# Mutating a minibinder against a viral glutaredoxin

The target was glutaredoxin from Tybeckvirus.

Target sequence: MNEKDKPFAIIYHTKNCQKCRQTARMLKIKTDLRLIDRANGDNSAIIDYMDSQGMLSAPLVRVYEDSQLVDEWNDFNISKIKETNKRYNYEMFK

Starting minibinder: SLLEISDDDLREFQSIFNQMVAEGLNDIIDAIEAAAKDPDRLRALLAKVFPSPKQARKADVMQRVMVQFEKQQ

In silico complex, binder last:
């Protein structure tokens, strides 16, 4: 099975973010952590996107399957975490 | 290998966790995460964090969710 068949999440996080850490801890698919920092401006596209969507709290989580964005949420969302874990852990074992 | 915690338990855990974050209880959250590897230690810690009978459900929800996700690491 190649990397295009395996799901993964990108977690855009801020410094010292307990919600981001808990999200990463609870997700059971591969995660890629990417720091955003409003003070430095290096991640303006992600920050601008979150602002445009009314997403006021980190993290921003994006789930990819076969290189396509299939789900997205912000903040600590345990229902989305559970849904994601159930969808891909069962499928990965078959 | 997936969570067996009810949706109500998950919503309550999320509410408790978010409130602890909003109150700035970072050291306590760190201690809870570190204790999750040992359910008896976690239970004792949560009894100190949620000491009243009115808070017993919160302690129980925190215990069950933290332990379940630790097992699935």
């Amino acid at each position: 099975m190649n990397e295009k068949d395996k799901p993964f999440a990108i977690i855009y996080h801020t410094k010292n973010c307990q919600k981001c850490r808990q999200t990463a801890r609870m997700l059971k698919i591969k995660t890629d952590l990417r720091l955003i920092d409003r003070a430095n401006g290096d991640n303006s596209a992600i920050i601008d996107y979150m602002d445009s969507q009314g997403m006021l709290s980190a993290p921003l989580v994006r789930v990819y399957e076969d290189s396509q964005l299939v789900d997205e949420w912000n903040d600590f969302n345990i229902s989305k975490i559970k849904e994601t874990n159930k969808r891909y852990n069962y499928e990965m074992f078959k | 290998s997936l969570l067996e915690i009810s949706d109500d338990d998950l919503r309550e855990f999320q509410s408790i966790f978010n409130q602890m974050v909003a109150e700035g209880l970072n050291d306590i959250i760190d201690a809870i995460e570190a204790a999750a590897k040992d359910p008896d230690r976690l239970r004792a810690l949560l009894a100190k964090v949620f000491p009243s009978p009115k808070q017993a459900r919160k302690a129980d929800v925190m215990q069950r969710v933290m332990v379940q996700f630790e097992k699935q690491q």

Nobody measured binding here; every structure and outcome below came from a computational prediction.

## Round 1: F13I, F17M, N18Y

The combination of F13I, F17M and N18Y, all in the binder's first helix, was predicted to be severely damaging. In the starting design, F13 rested against target residues M26, F76 and I78, while F17 lay against the target's Q18, K19, Q22 and F76. Binder N18 only grazed the surface.

The variant had no reliable binding pose. Removing both rings may have loosened the packing around target F76, though no single mutation could be blamed. The starting sequence remained the working design.

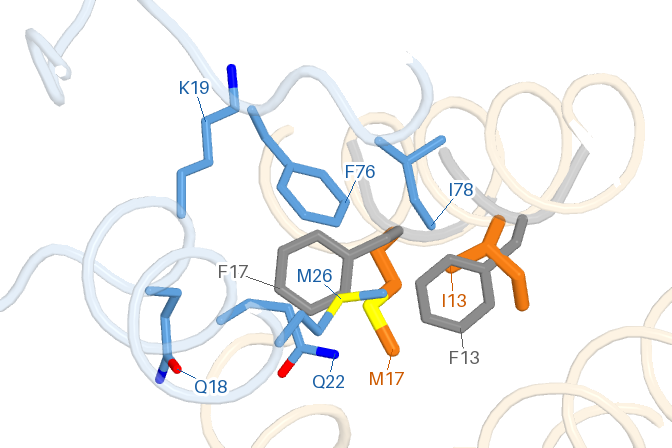
F17M and F13I overlaid on the earlier pose, with old side chains in gray, new ones in orange and target residues, including M26, F76 and I78, in blue. Here and below, any dashes link polar atoms that lie close in one sampled model; the discussion ignores those that don't recur across predictions.

## Round 2: F13L, Q14R, F17Y

With F13L, Q14R and F17Y, the design was expected to be a much weaker binder. Besides changing the same phenylalanines, this removed Q14, which packed against target F76 and I78 and hydrogen-bonded to the I78 backbone. A longer, charged arginine might struggle to reproduce that arrangement, but the variant's placement was too uncertain to tell.

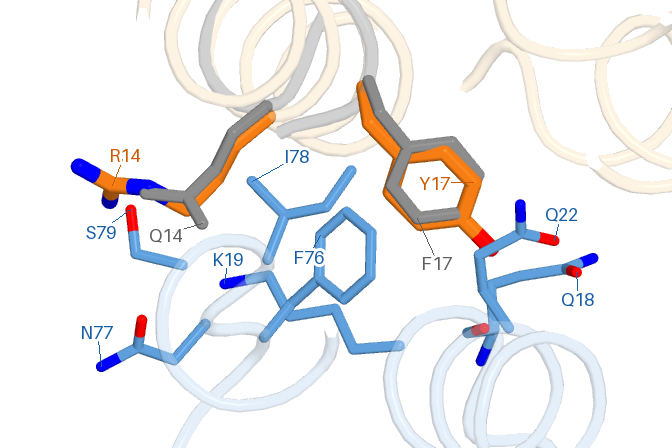
F17Y and Q14R overlaid on the earlier pose, near target Q22, F76 and I78.

## Round 3: L10E, F17L, E70M

L10E and F17L in helix 1, joined by E70M in helix 4, were predicted to be highly damaging. Binder L10 had leaned on target I78 and K82, and E70 had formed a salt bridge with target R25. No dependable complex emerged. Putting a charge beside the nonpolar I78 was one plausible cost, alongside the lost salt bridge and the reshaped side chain at binder position 17.

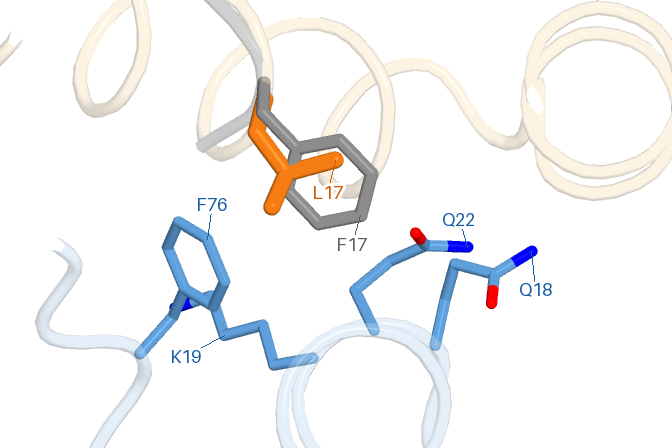
F17L with target Q18, K19, Q22 and F76.

## Round 4: L2E, F13Y, F17E

The variant carrying L2E, F13Y and F17E was expected to bind far more weakly. L2, in the binder's opening loop, had no consistent contact with the target. The other mutations brought a hydroxyl and a carboxylate to positions that had packed against target F76. Burying polar groups is costly unless they find partners, which may be why no convincing pose was found.

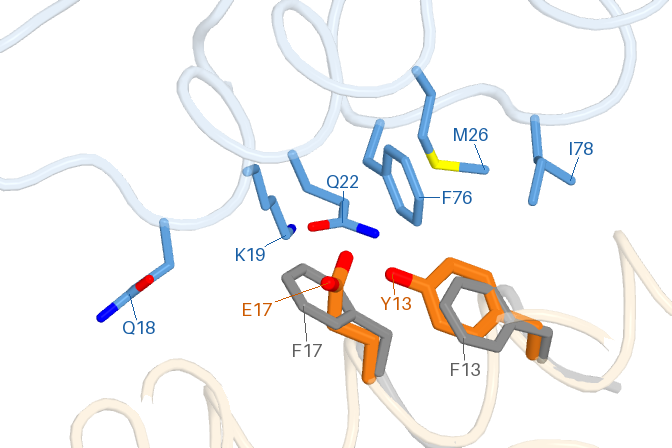
F17E and F13Y superimposed on the earlier pose, beside target K19, M26 and F76.

## Round 5: E33D

On its own, E33D in helix 2 was predicted to be advantageous. The glutamate had formed a salt bridge with target R21 and rested against target R25. Aspartate, with the same charge and one carbon less, moved the salt bridge to R25, made a backbone hydrogen bond with that residue and also hydrogen-bonded to target Q22.

Elsewhere, binder I29 settled against target Q18, while backbone hydrogen bonds from binder I5 and F69 disappeared. The shorter acid apparently fitted this polar stretch of target helix better. E33D entered the working design.

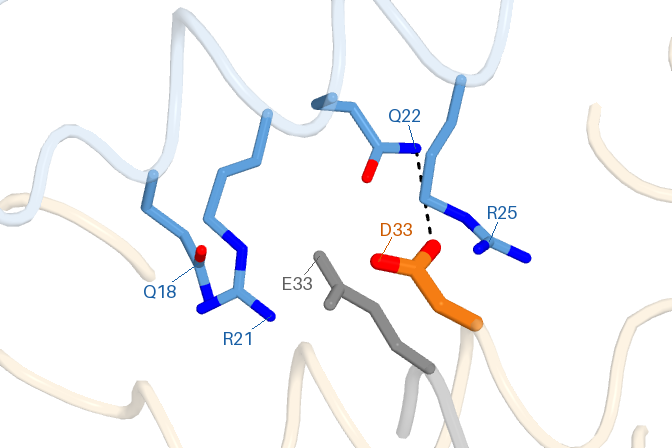
E33D among target Q18, R21, Q22 and R25.

## Round 6: L10D, N26Q, Q72L

Together, L10D, N26Q and Q72L were predicted to do heavy damage. Binder N26 in helix 2 had only brushed target Q18, and Q72 in helix 4 had little contact with target K28 and F93. L10 was more firmly engaged, so an acid next to target I78 was again a suspect. Without a trustworthy pose, that remained a guess.

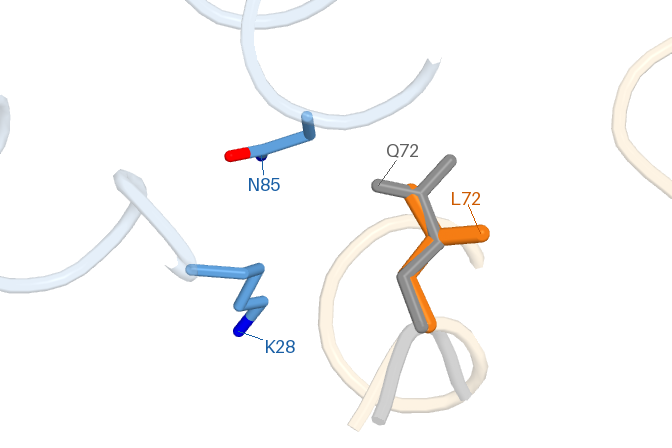
Q72L beside target K28 and N85.

## Round 7: F17N, D33P, Q72H

Introducing F17N, D33P and Q72H gave what was expected to be a much weaker binder. It could not be placed reliably on the target. Asparagine offered little nonpolar surface for target F76, and proline removed the acid that paired with target R25. Proline also lacks the backbone hydrogen that helices rely on, so it may have distorted helix 2.

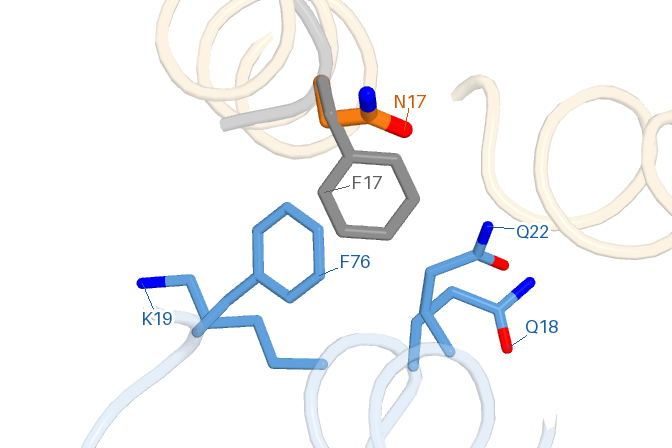
F17N overlaid on the earlier pose, with target Q18, K19, Q22 and F76.

## Round 8: F13Y, N26F, F69M

The set of F13Y, N26F and F69M was predicted to be damaging. Binder Y13 kept its contact with target F76 and hydrogen-bonded to target Q22, but lost the target's M26 and I78. In helix 4, M69 still met target M26, without reaching I78 and K82 as F69 had. The new F26 lay against target Q18. Thinner packing around target I78 may have outweighed the gains, and the working design stayed as it was.

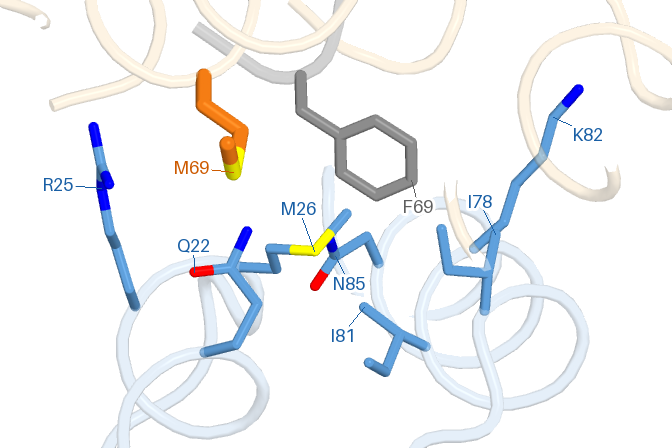
F69M with nearby target residues, including R25, M26, I78 and K82.

## Round 9: F17I, D30S, F69L

With F17I, D30S and F69L, the design was expected to be a stronger binder. All the new side chains were smaller, and the binder shifted on the target. I17 retained only target F76 from the phenylalanine's partners. S30 in helix 2 kept the hydrogen bond to target Q18 but gave up the salt bridge to target R21. L69 sat against target R25 and M26, leaving I78 and K82.

In the new pose, binder D33 paired with both target arginines, R21 and R25, and binder N26 hydrogen-bonded to the backbone of target N16. F13, meanwhile, lost touch with target M26 and I78. Less bulk may have allowed helix 2 to seat better, though the individual contributions could not be separated. All three mutations were carried forward.

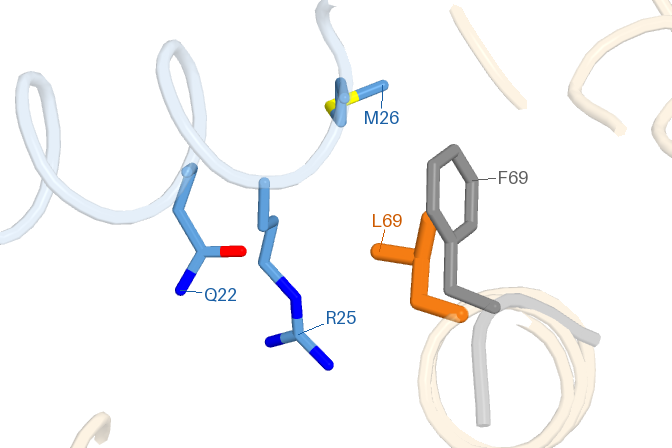
F69L near target Q22, R25 and M26, with the earlier binder overlaid on the variant's pose.

## Round 10: L10H, I29V, L69D

L10H, I29V and L69D were predicted to be strongly damaging as a group. H10 kept the leucine's neighbors and added a hydrogen bond to target K82, V29 still touched target Q18, and D69 formed salt bridges with target R25 and K28. Hydrogen bonds from binder S30 and Q72 were lost.

Those contacts did not readily explain so large a setback. One possibility was that the new polar interactions failed to repay the cost of stripping water from histidine and aspartate at sites suited to leucine.

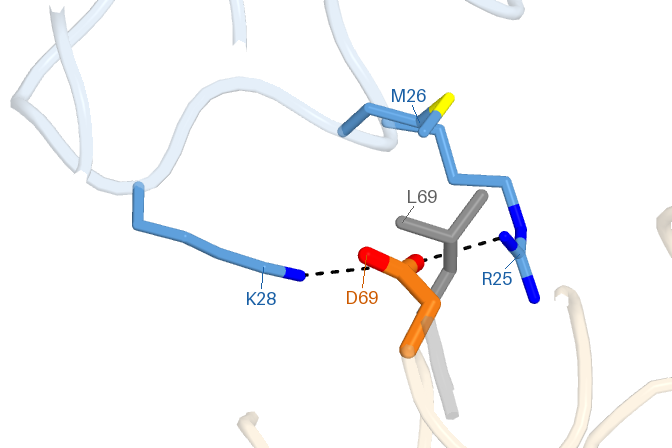
L69D near target R25, M26 and K28, with the earlier binder superimposed on the variant's pose.

## Round 11: Q14T

The single mutation Q14T was expected to make a far weaker binder. Threonine still nestled against target F76 and I78, but the hydrogen bond to the I78 backbone was gone. It was probably too short to reach. Because a backbone partner has little freedom to move, such a bond can demand a side chain of just the right length.

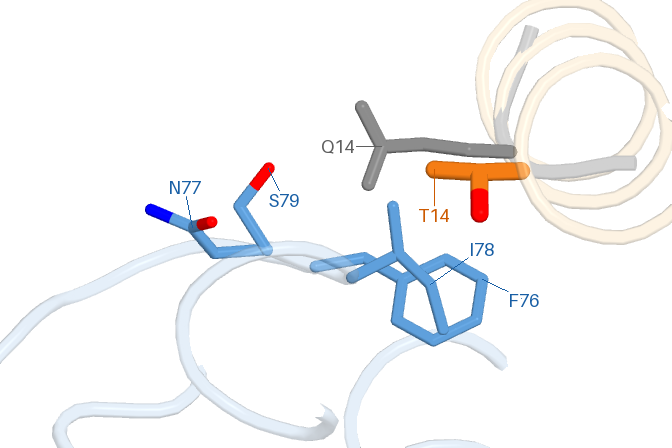
Q14T beside target F76, N77, I78 and S79.

## Round 12: D33Y

D33Y was predicted to be very damaging. Tyrosine preserved the hydrogen bond to target Q22 and lay against Q22 and R25, but the salt bridges to target R21 and R25 vanished. Binder E70 picked up a salt bridge to R25 without rescuing the variant. Taken with round 5, this suggested that position 33 benefited from both negative charge and a short reach.

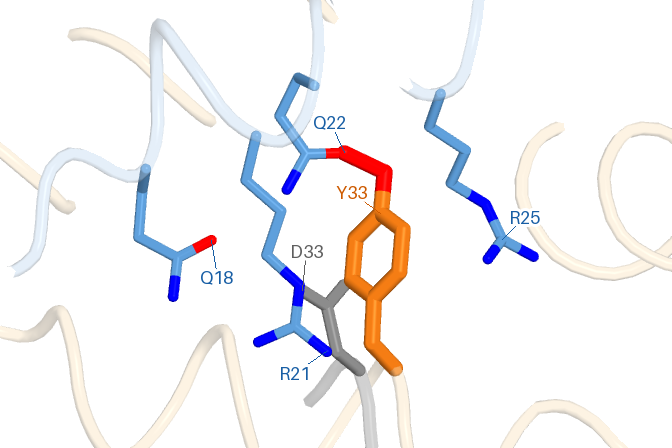
D33Y with target Q18, R21, Q22 and R25.

## Round 13: N18T, F50L, E70Y

N18T, F50L and E70Y were predicted to be tolerated, with essentially no net change. Binder T18 packed against target K19, which the asparagine had only skimmed. Position 50, in a binder loop, had no lasting target contact before or after, and position 70 stayed at the fringe of target R25. Binder Q72 lost its hydrogen bond to target K28, perhaps offsetting the new packing. The set was not kept.

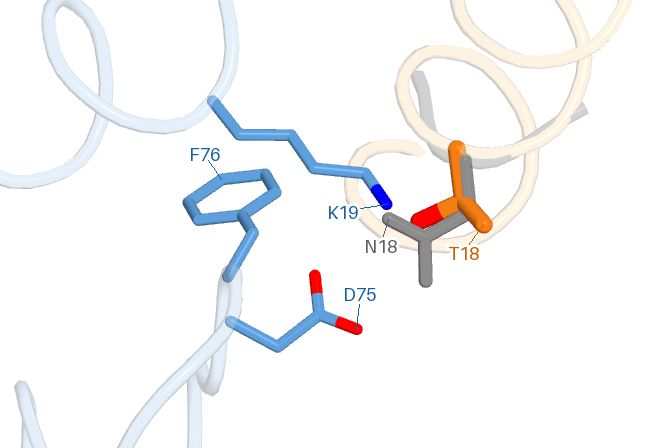
N18T near target K19, D75 and F76.

## Round 14: K54G

K54G was expected to leave binding about the same. Neither lysine nor glycine at this binder loop position consistently reached the target, which fitted the neutral result. The working design kept K54.

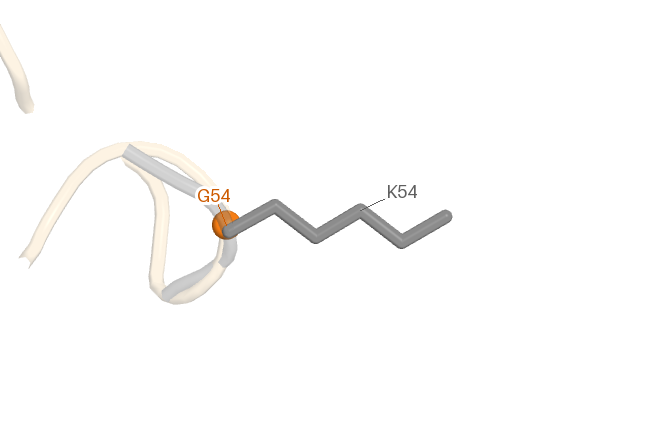
K54G, with no target residue close enough to be drawn.

## Round 15: N18T, M66F, E70Y

Combining N18T, M66F and E70Y was predicted to be advantageous. T18 again met target K19, and Y70 again made only glancing contact with target R25. In helix 4, F66 packed against target Q22, which methionine had hardly reached. Binder L10 traded target K82 for F93, F13 regained target M26, and N26 hydrogen-bonded to the backbone of target Q18, while D33 lost its bond to target Q22.

The comparison with round 13 pointed toward the larger ring at position 66, but that variant had also carried F50L, and M66F was never tried alone. All three mutations joined the working design.

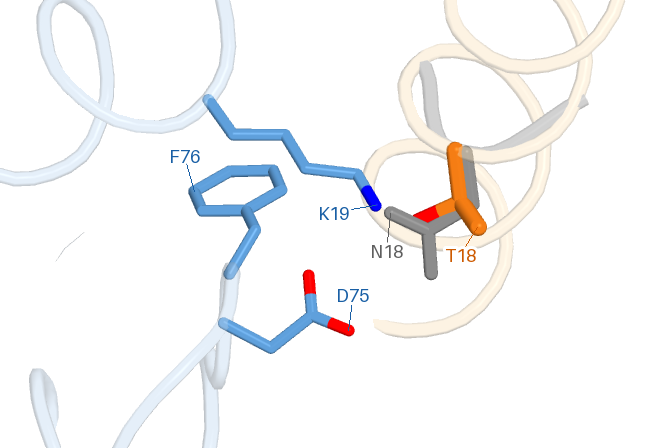
N18T alongside target K19, D75 and F76.

## Round 16: I17T, N26F, Q73S

The variant with I17T, N26F and Q73S was expected to be a much weaker binder. No credible pose emerged. Threonine made the binder's contact point for target F76 more polar, while phenylalanine replaced an asparagine that had hydrogen-bonded to the backbone of target Q18. Either seemed a likelier cause than the change at the binder's terminal Q73, which had scarcely touched target R25.

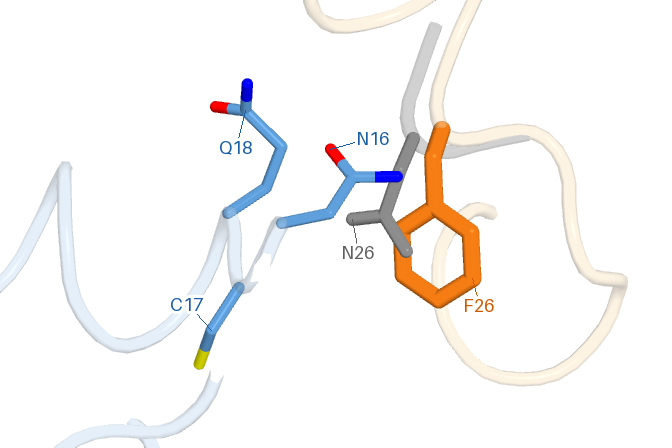
N26F overlaid on the earlier pose, near target N16, C17 and Q18.

## Round 17: L10M

L10M was predicted to be severely damaging. Leucine had fitted among target I78, M92 and F93, whereas methionine touched only I78. The pose shifted, binder I5 and Q68 lost target F93, and binder N26 lost its hydrogen bond to the target backbone. Both side chains are hydrophobic, so leucine's branched shape probably mattered. L10 was retained.

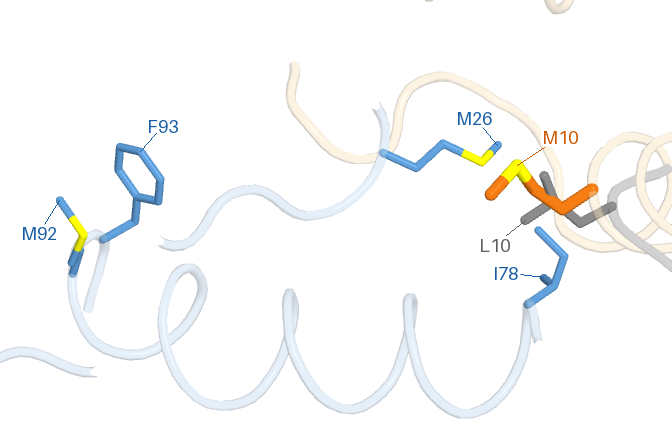
L10M with target M26, I78, M92 and F93.

## The final design

The best design was the one from round 15, carrying F17I, N18T, D30S, E33D, M66F, F69L and E70Y. It had a confidently modelled interface and was expected to be a far stronger binder than the starting sequence.

Final sequence: SLLEISDDDLREFQSIITQMVAEGLNDIISAIDAAAKDPDRLRALLAKVFPSPKQARKADVMQRVFVQLYKQQ

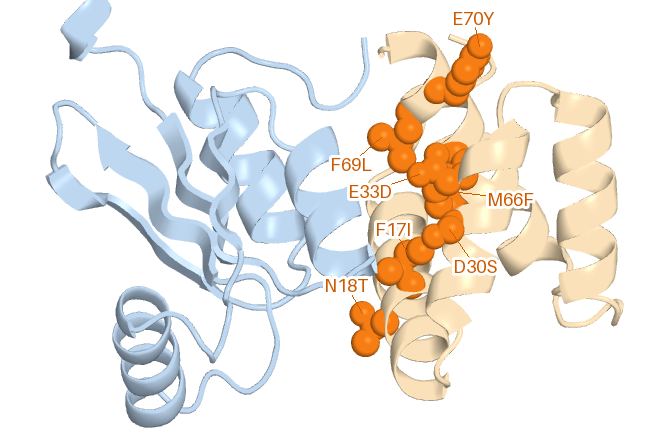
The final complex, with the target in pale blue, the binder in pale orange and side chains that differ from the start as orange spheres.

## What this target wants from a binder

The clearest lessons came from single mutations. The predictions favored leucine at binder position 10, against target I78, M92 and F93; glutamine at 14, reaching the backbone of target I78; and aspartate at 33, pairing with target R21 and R25. Methionine, threonine and tyrosine, respectively, were each strongly disfavored there.

Other preferences came from grouped mutations and were less certain. The predictions favored nonpolar packing on target F76 from binder F13 and I17, and polar side chains, N26 and S30, beside target Q18. In helix 4, they favored designs with F66 against target Q22 and L69 against target R25 and F93. Every set that replaced binder F13 or N26, made position 10 or 17 polar, or put an acid at 69 fared worse. Overall, the predictions favored keeping the hydrophobic contacts closely fitted and free of charge, with a short acid facing the target's arginines.